# Side-chain swaps in an antibody Fv against an AsnC/Lrp domain protein

The target is a bacterial transcription regulator containing an AsnC/Lrp ligand binding domain.

Target sequence: MNVAFLLLTLDGNTPAQVAREARNLPGVSEVYATLGPYDVVVVARTELSRDIPALADRLRKIHGVAQVVTCVAV

Starting Fv, numbered sequentially along each chain: VH: EVQLVESGGGLVQPKGSLKLSCAASGFTFSDSTMNWVRQAPGKGLEWVARIRIKFNDYATYYADSVKDRFTISRDDSQSMLYLQMNNLKTEDTAMYYCVRLGREKRSPGVVFAFPYWGQGTLVTVSA VL: DIQMTQSTSSLSASLGDRVTISCRASQDIDRYLNWYQQKPDGTVKVLIYYASRLQSGVPSRFSGSGSGTDYSLTISNLEQEDIATYFCQQTFSFPPTFGGGTKLEIK

Predicted complex (target, then binder):
Amino acid sequence: MNVAFLLLTLDGNTPAQVAREARNLPGVSEVYATLGPYDVVVVARTELSRDIPALADRLRKIHGVAQVVTCVAV
Amino acid sequence: EVQLVESGGGLVQPKGSLKLSCAASGFTFSDSTMNWVRQAPGKGLEWVARIRIKFNDYATYYADSVKDRFTISRDDSQSMLYLQMNNLKTEDTAMYYCVRLGREKRSPGVVFAFPYWGQGTLVTVSA
Amino acid sequence: DIQMTQSTSSLSASLGDRVTISCRASQDIDRYLNWYQQKPDGTVKVLIYYASRLQSGVPSRFSGSGSGTDYSLTISNLEQEDIATYFCQQTFSFPPTFGGGTKLEIK
């Protein structure tokens, strides 16, 4: 099981709406609105490691997502 | 100081075309999501179009009332926002505002508003 | 799209009064609601974001409240410079939509 934290910054959509769309994506287990340098953190749990960069690409396409930074847990 | 200056408004006949411009200064234009908002005479405010930044492939969004007739675009090197308006209708008569999306970050998370507006440019569509 | 309704289109009050302007959303917008002031010359500025947070530089006599579908803007100790039209706006669901406006006049 692969675990990653995908750190999002937003540019004109709410954390609630981004979270709704993100939760529909395969591998997403939790979504949090955050303070500090990022606006949303997505926790992903996938069976294949290649599914993490695929998820990051899908998150980038959500309306209002400006940046996605991927932190893979080791 | 943030400044947004619209130009290009005027009188045009139905089915005509017009291109609006907005000159931006006092902020990093290339990092900002930009919008057009309009106000018909004696009416309220209506969001018209949005364009995102280069990271998002300059994705664009339109109100249903203008979809397929209006095109929002930007030139980041010149700090310019544009609205190409084609096939104009009398109901498009309005003051058009250039608007920068603003963000504020406090619990429960980031929120958005329109804190930065230009003075507007008037478009009149009349036979 | 979420429709925003300001049932009062114009309002008349005296200097020093406390006035309340109402705004209703067609669905729950979870406090993602902003208030704008449009002066008679057409200039627009934000007063309140996220239902109750005052924008920097806005006088403390302005306040916002509400939740769910029902929101209000309150102006205490009304001043001459408060002559304007006031608009609510939801940012909960794209596209952002505005109320029809409430024109405030001083008698």

All structures and binding changes here are computed predictions, unconfirmed by measurement.

## Lysine in place of VH Leu101

Predicted binding by the mutant with lysine in place of VH Leu101 falls far behind that of the incumbent, the starting design. This CDR-H3 leucine only grazes target Asp11 and Gly12, and the mutant cannot be placed reliably on the target. Leucine may support the loop in a way that a charged side chain cannot.

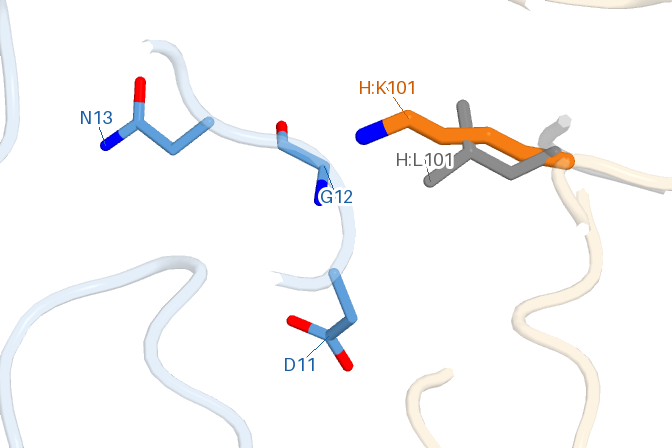
Lysine in place of VH Leu101, overlaid on the earlier pose near Asp11, Gly12 and Asn13, with the old side chain gray, the new orange and the target blue. In every panel, a dashed line is a polar contact in that particular model; the text counts only contacts that most of the models share.

## Isoleucine in place of VH Phe112

With isoleucine in place of VH Phe112, the modelled grip is much looser. The CDR-H3 ring lies against target Leu10, Asp11, Gly12 and Asn13, whereas the mutant finds no dependable binding arrangement. Hydrophobicity alone seems insufficient without the broad, flat face.

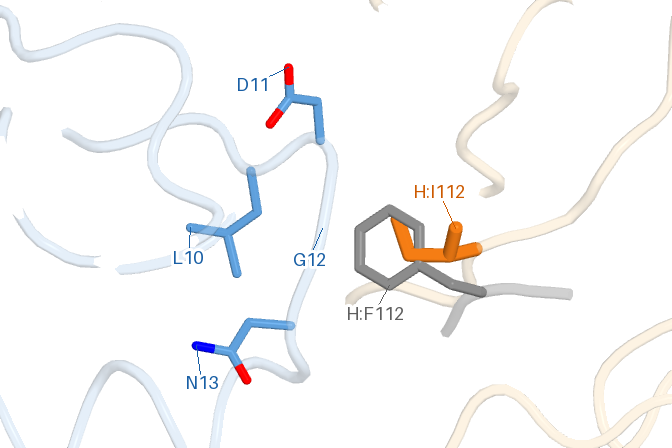
Isoleucine in place of VH Phe112, beside target Leu10 through Asn13.

## Leucine in place of VH Arg50

Consider leucine in place of VH Arg50, which is predicted to worsen binding greatly. The CDR-H2 arginine hydrogen-bonds to the backbone of target Gly12. Leucine has neither the reach nor the polar tip for this, and the mutant's position on the target is uncertain.

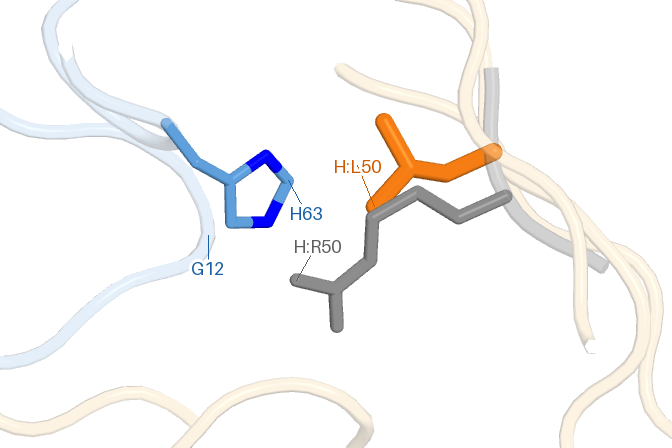
Leucine in place of VH Arg50, near target Gly12 and His63.

## Valine in place of VH Thr33, threonine in place of VH Ile53

With valine in place of VH Thr33 and threonine in place of VH Ile53, computed binding is better, and this mutant becomes the incumbent. In CDR-H1, a hydrogen bond to target Asp11 gives way to packing by a similarly shaped side chain. VH position 53 makes no lasting target contact either way, and VH Phe112 loses touch with target Asn13. Neither swap can be credited alone.

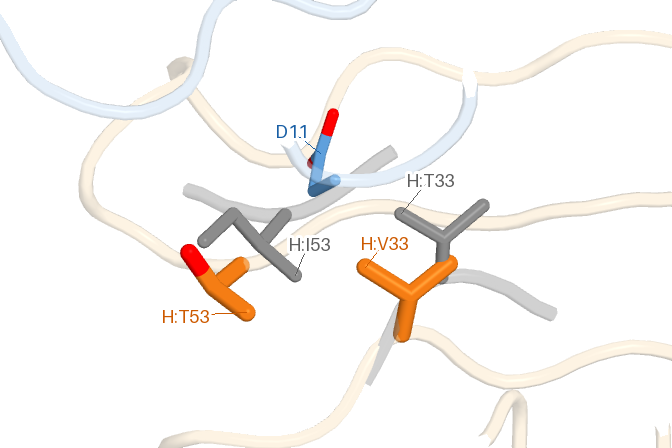
Valine in place of VH Thr33 and threonine in place of VH Ile53, with target Asp11.

## Valine in place of VH Asn56

Versus the incumbent, the mutant with valine in place of VH Asn56 is predicted to bind better, and it is carried forward. The CDR-H2 asparagine hydrogen-bonds to the backbone of target Val65 and Ala66 and rests against Ala66. Valine keeps only the packing. Those bonds may barely repay the cost of shedding water, leaving a nonpolar neighbour better suited to the alanine.

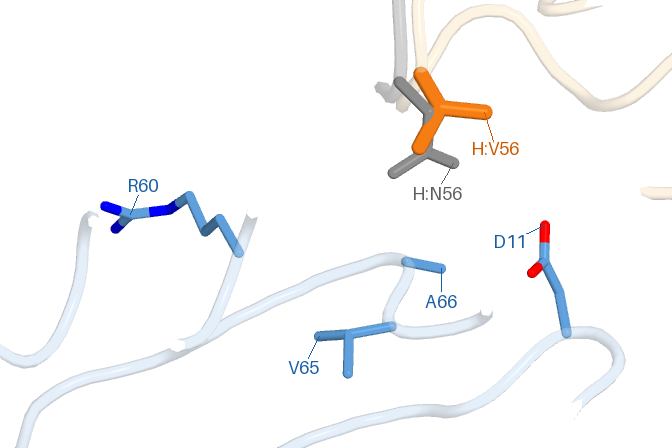
Valine in place of VH Asn56, with target Asp11, Arg60, Val65 and Ala66.

## Arginine in place of VL Tyr32 and VL Phe92

Predicted binding with arginine in place of both VL Tyr32 and VL Phe92 trails that of the incumbent. VL Arg32 still leans on target Thr14, but VL Arg92 trades the ring's contact with target Gln17 for a position near target Arg20. Charge repulsion is plausible, though the swaps are not separated.

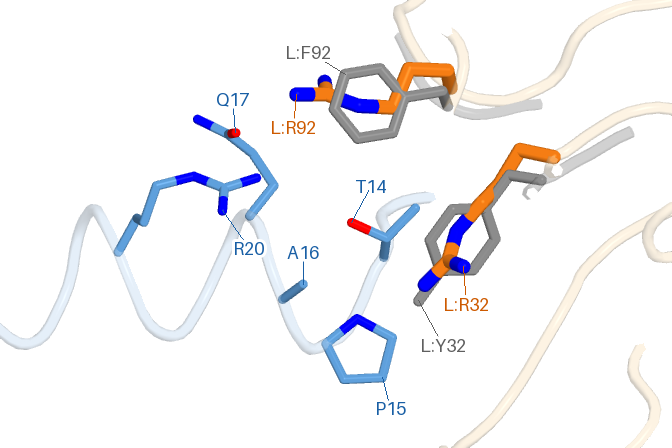
Arginine in place of VL Tyr32 and VL Phe92, near target Thr14, Gln17 and Arg20.

## Glycine in place of VH Phe112

Glycine in place of VH Phe112 leaves the modelled grip far looser. The ring covering target Leu10 through Asn13 disappears, and no trustworthy complex emerges. Together with the isoleucine mutant, this suggests that the ring is an anchor.

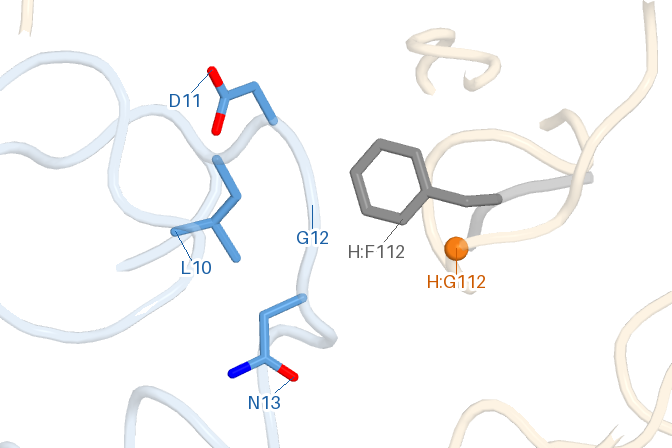
Glycine in place of VH Phe112, beside target Leu10 through Asn13.

## Leucine in place of VH Phe55, histidine in place of VL Tyr32

Consider leucine in place of VH Phe55 with histidine in place of VL Tyr32, a pair predicted to improve binding. The CDR-H2 phenylalanine touches target Gln67, while leucine meets both Ala66 and Gln67, perhaps fitting the strand more closely. The CDR-L1 histidine preserves the contact with target Thr14. Both swaps join the incumbent, their separate contributions unknown.

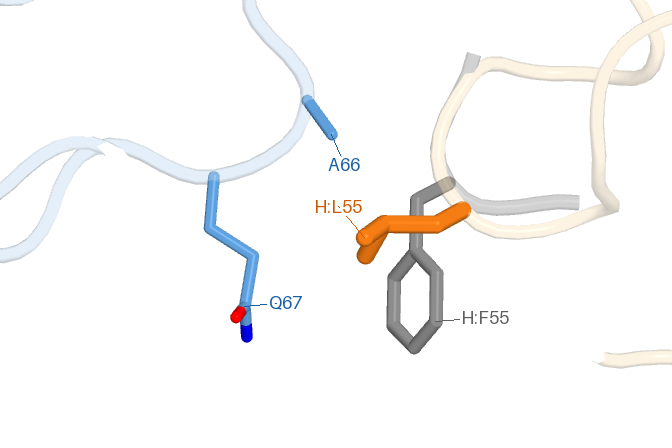
Leucine in place of VH Phe55, beside target Ala66 and Gln67.

## Glutamine in place of VH Arg52

Computed binding with glutamine in place of VH Arg52 is far worse than the incumbent's. This CDR-H2 arginine forms a salt bridge with target Asp11 and a hydrogen bond to the backbone of target Val65. Neutral glutamine bonds only to Asp11's backbone. New contacts from VH Arg50 and VH Leu101 apparently cannot compensate.

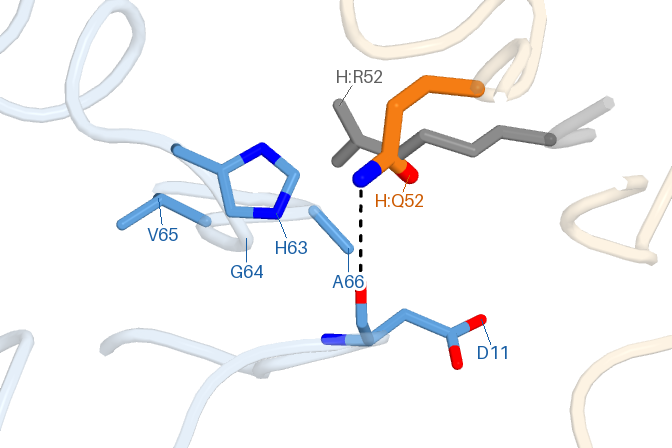
Glutamine in place of VH Arg52, with target Asp11 and His63 through Ala66.

## Tyrosine in place of VH Val56, asparagine in place of VH Lys105

Versus the incumbent, the mutant with tyrosine in place of VH Val56 and asparagine in place of VH Lys105 is expected to bind far worse. Tyrosine keeps the contact with target Ala66, adds Gln67 and hydrogen-bonds to Thr9. The CDR-H3 lysine bonds to the backbone of target Thr34, Gly36 and Tyr38 and forms a salt bridge with Asp39. Asparagine still touches Leu35 but hydrogen-bonds only to Gly36 and Asp39. The depleted network may be responsible, though tyrosine could contribute.

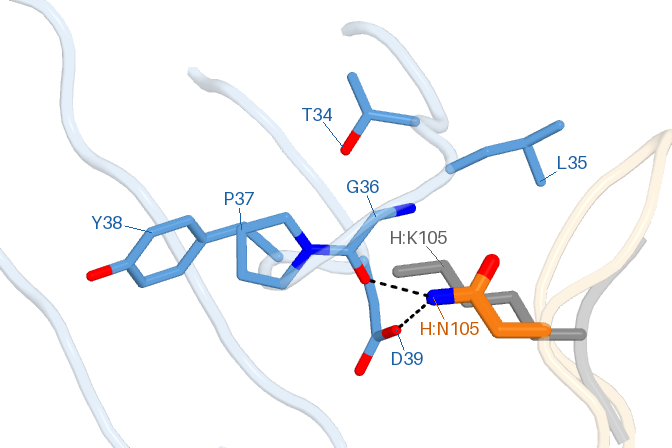
Asparagine in place of VH Lys105, beside target Thr34 through Asp39.

## Valine in place of VH Pro108

Predicted binding with valine in place of VH Pro108 resembles that of the incumbent, which stays. Proline merely brushes target Ala33 and valine makes no persistent contact, so this CDR-H3 position seems peripheral.

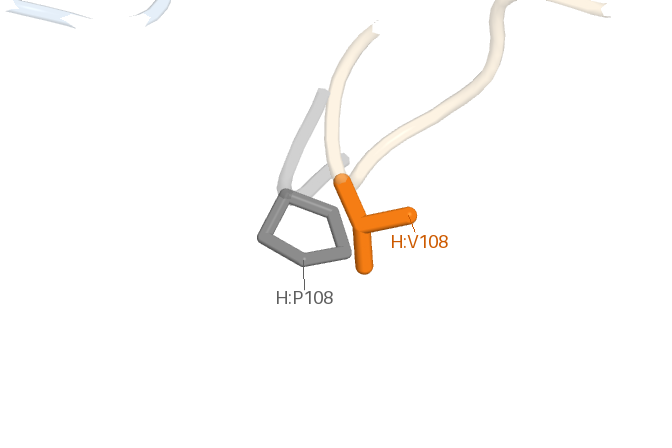
Valine in place of VH Pro108, with no target residue near enough to draw.

## Glycine in place of VH Ser107

With glycine in place of VH Ser107, the modelled grip is about the same, and the swap is not kept. Serine's faint contact with target Leu35 vanishes, apparently at little cost.

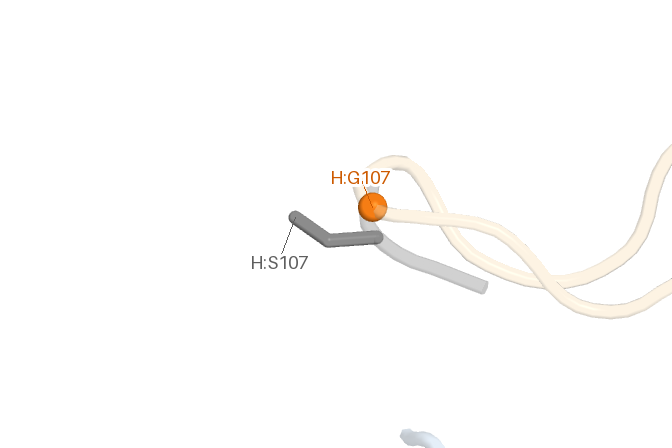
Glycine in place of VH Ser107, with no target residue near enough to draw.

## Phenylalanine in place of VH Arg50

Consider phenylalanine in place of VH Arg50, which is predicted to worsen binding. In this incumbent, arginine only skims target Gly12, and the ring skims His63 instead. Such faint contacts explain little, but the earlier leucine result also suggests that a hydrophobic side chain is unsuitable here.

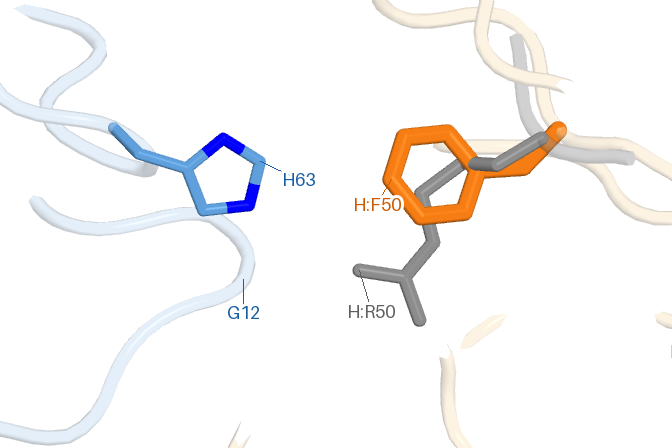
Phenylalanine in place of VH Arg50, near target Gly12 and His63.

## Tyrosine in place of VH Val33, threonine in place of VL Phe92

After tyrosine goes in place of VH Val33 and threonine in place of VL Phe92, computed binding is far worse. Tyrosine reaches beyond target Asp11 to Ala66, while threonine gives up packing against target Gln17 and gains a main-chain bond with Thr14. Although VH arginines gain contacts, VH Lys105, Val110 and Phe112 lose some. Either swap could be disturbing the fit.

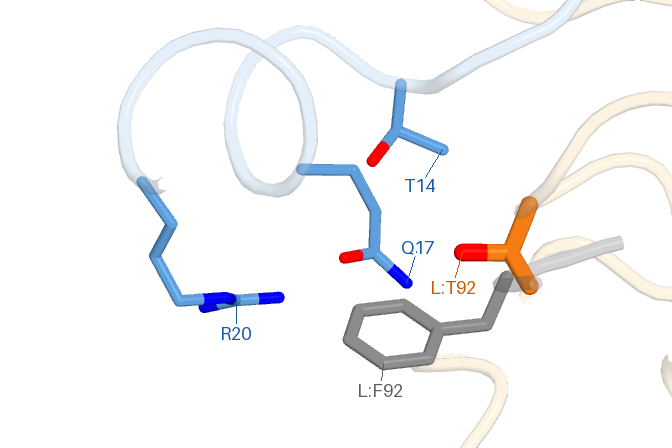
Threonine in place of VL Phe92, near target Thr14, Gln17 and Arg20.

## Serine in place of VH Val33

Versus the incumbent, the mutant with serine in place of VH Val33 is predicted to bind far worse. Serine exchanges packing against target Asp11 for a hydrogen bond like the original threonine's. Filling the space with a compact, branched side chain seems to matter more than that bond.

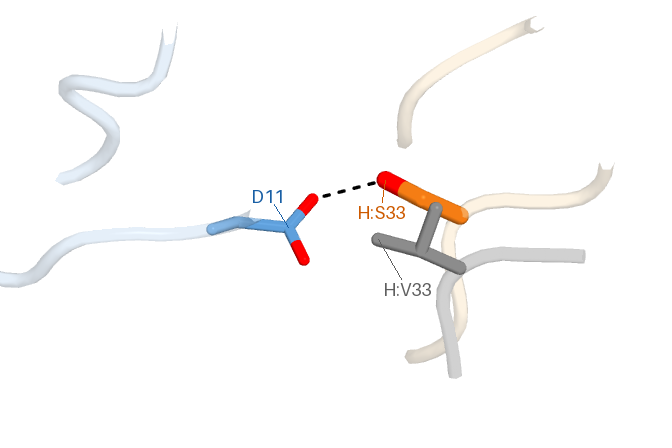
Serine in place of VH Val33, beside target Asp11.

## Leucine in place of VH Arg52

Predicted binding with leucine in place of VH Arg52 lags far behind the incumbent's. The salt bridge to target Asp11 and the bond to Val65 both disappear, and leucine makes no sustained contact. As with glutamine, gains elsewhere do not seem to replace the long, charged side chain.

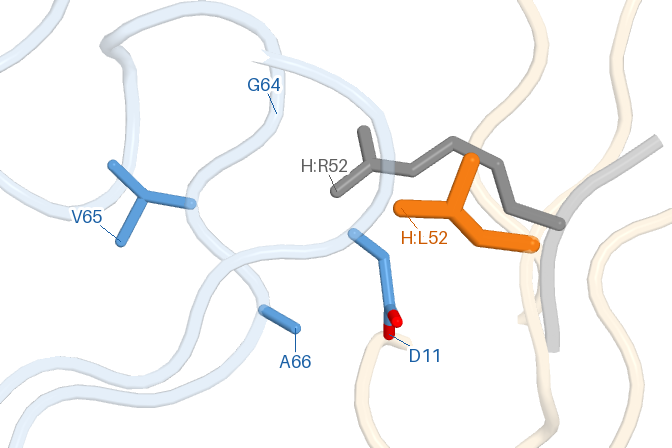
Leucine in place of VH Arg52, with target Asp11 and Gly64 through Ala66.

## Tyrosine in place of VH Ala113

With tyrosine in place of VH Ala113, the modelled grip is tighter, and the mutant becomes the incumbent. Neither residue holds a contact with the target, but VL Ser93 gains a hydrogen bond to target Gln17. The effect may be indirect, perhaps through bracing CDR-H3 or repositioning VL.

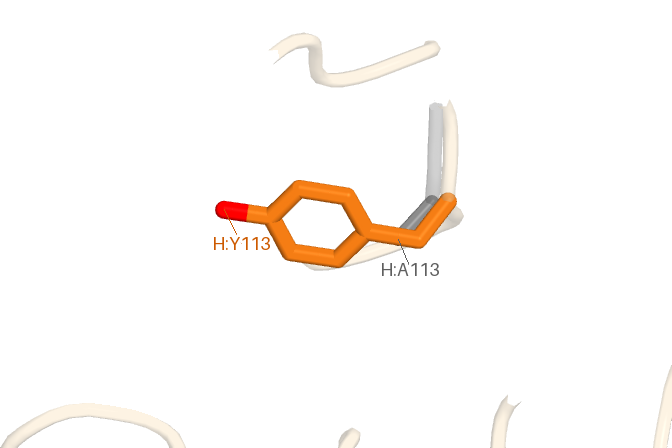
Tyrosine in place of VH Ala113, with no target residue near enough to draw.

## Isoleucine in place of VH Lys105, arginine in place of VL Phe92

Consider isoleucine in place of VH Lys105 with arginine in place of VL Phe92, together predicted to worsen binding sharply. Isoleucine still touches target Leu35 but loses lysine's backbone bonds and its salt bridge to Asp39. Arginine hydrogen-bonds to target Gln17, while phenylalanine's packing there, its main-chain bond to Thr14 and VL Ser93's bond to Gln17 all go. Either swap may contribute.

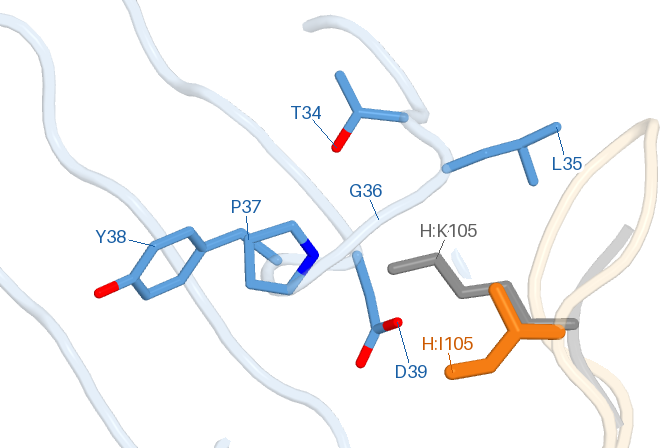
Isoleucine in place of VH Lys105, beside target Thr34 through Asp39.

## What the target asks of a binder

The best design carries VH Val33, Thr53, Leu55, Val56 and Tyr113 with VL His32. Its interface is modelled confidently, and its predicted binding is far better than the starting design's.

Final Fv: VH: EVQLVESGGGLVQPKGSLKLSCAASGFTFSDSVMNWVRQAPGKGLEWVARIRTKLVDYATYYADSVKDRFTISRDDSQSMLYLQMNNLKTEDTAMYYCVRLGREKRSPGVVFYFPYWGQGTLVTVSA VL: DIQMTQSTSSLSASLGDRVTISCRASQDIDRHLNWYQQKPDGTVKVLIYYASRLQSGVPSRFSGSGSGTDYSLTISNLEQEDIATYFCQQTFSFPPTFGGGTKLEIK

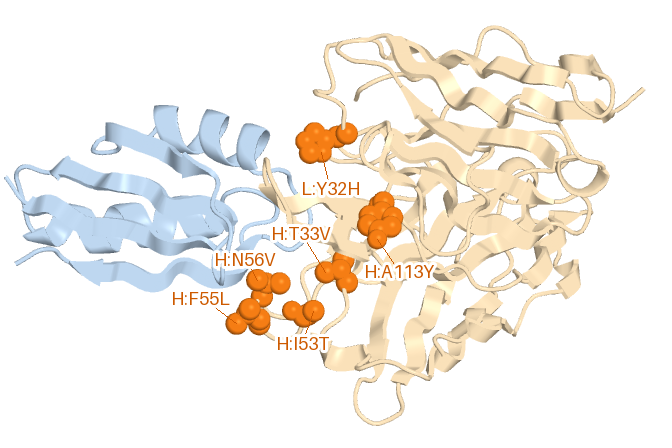
The final complex, with the target pale blue, the binder pale orange and the changed side chains as orange spheres.

The predictions favor positive charges at the target's aspartates: VH Arg52 at Asp11, and VH Arg103 and Lys105 at Asp39, with the lysine also bonding to the neighbouring loop's backbone. They favor the ring of VH Phe112 across target Leu10 through Asn13, and modest aliphatic side chains at VH 33 beside Asp11 and at VH 55 and 56 beside Ala66. Tyrosine at VH 113 appears to help indirectly.

VL His32, Phe92 and Ser93 meet target Thr14 and Gln17. VH Val110 lies against target Leu10, Pro15 and Asp39, and VH Tyr61 and VL Phe94 against His63, though these three are never varied. VH 107 and 108 tolerate the swaps tried.

The predictions disfavor removing the VH Phe112 ring, neutralizing VH Arg50 or Arg52, lysine at VH 101 and serine at VH 33. On the weaker evidence of paired swaps, they also discourage replacing VH Lys105 or VL Phe92, enlarging VH 33, and placing positive charge near target Arg20.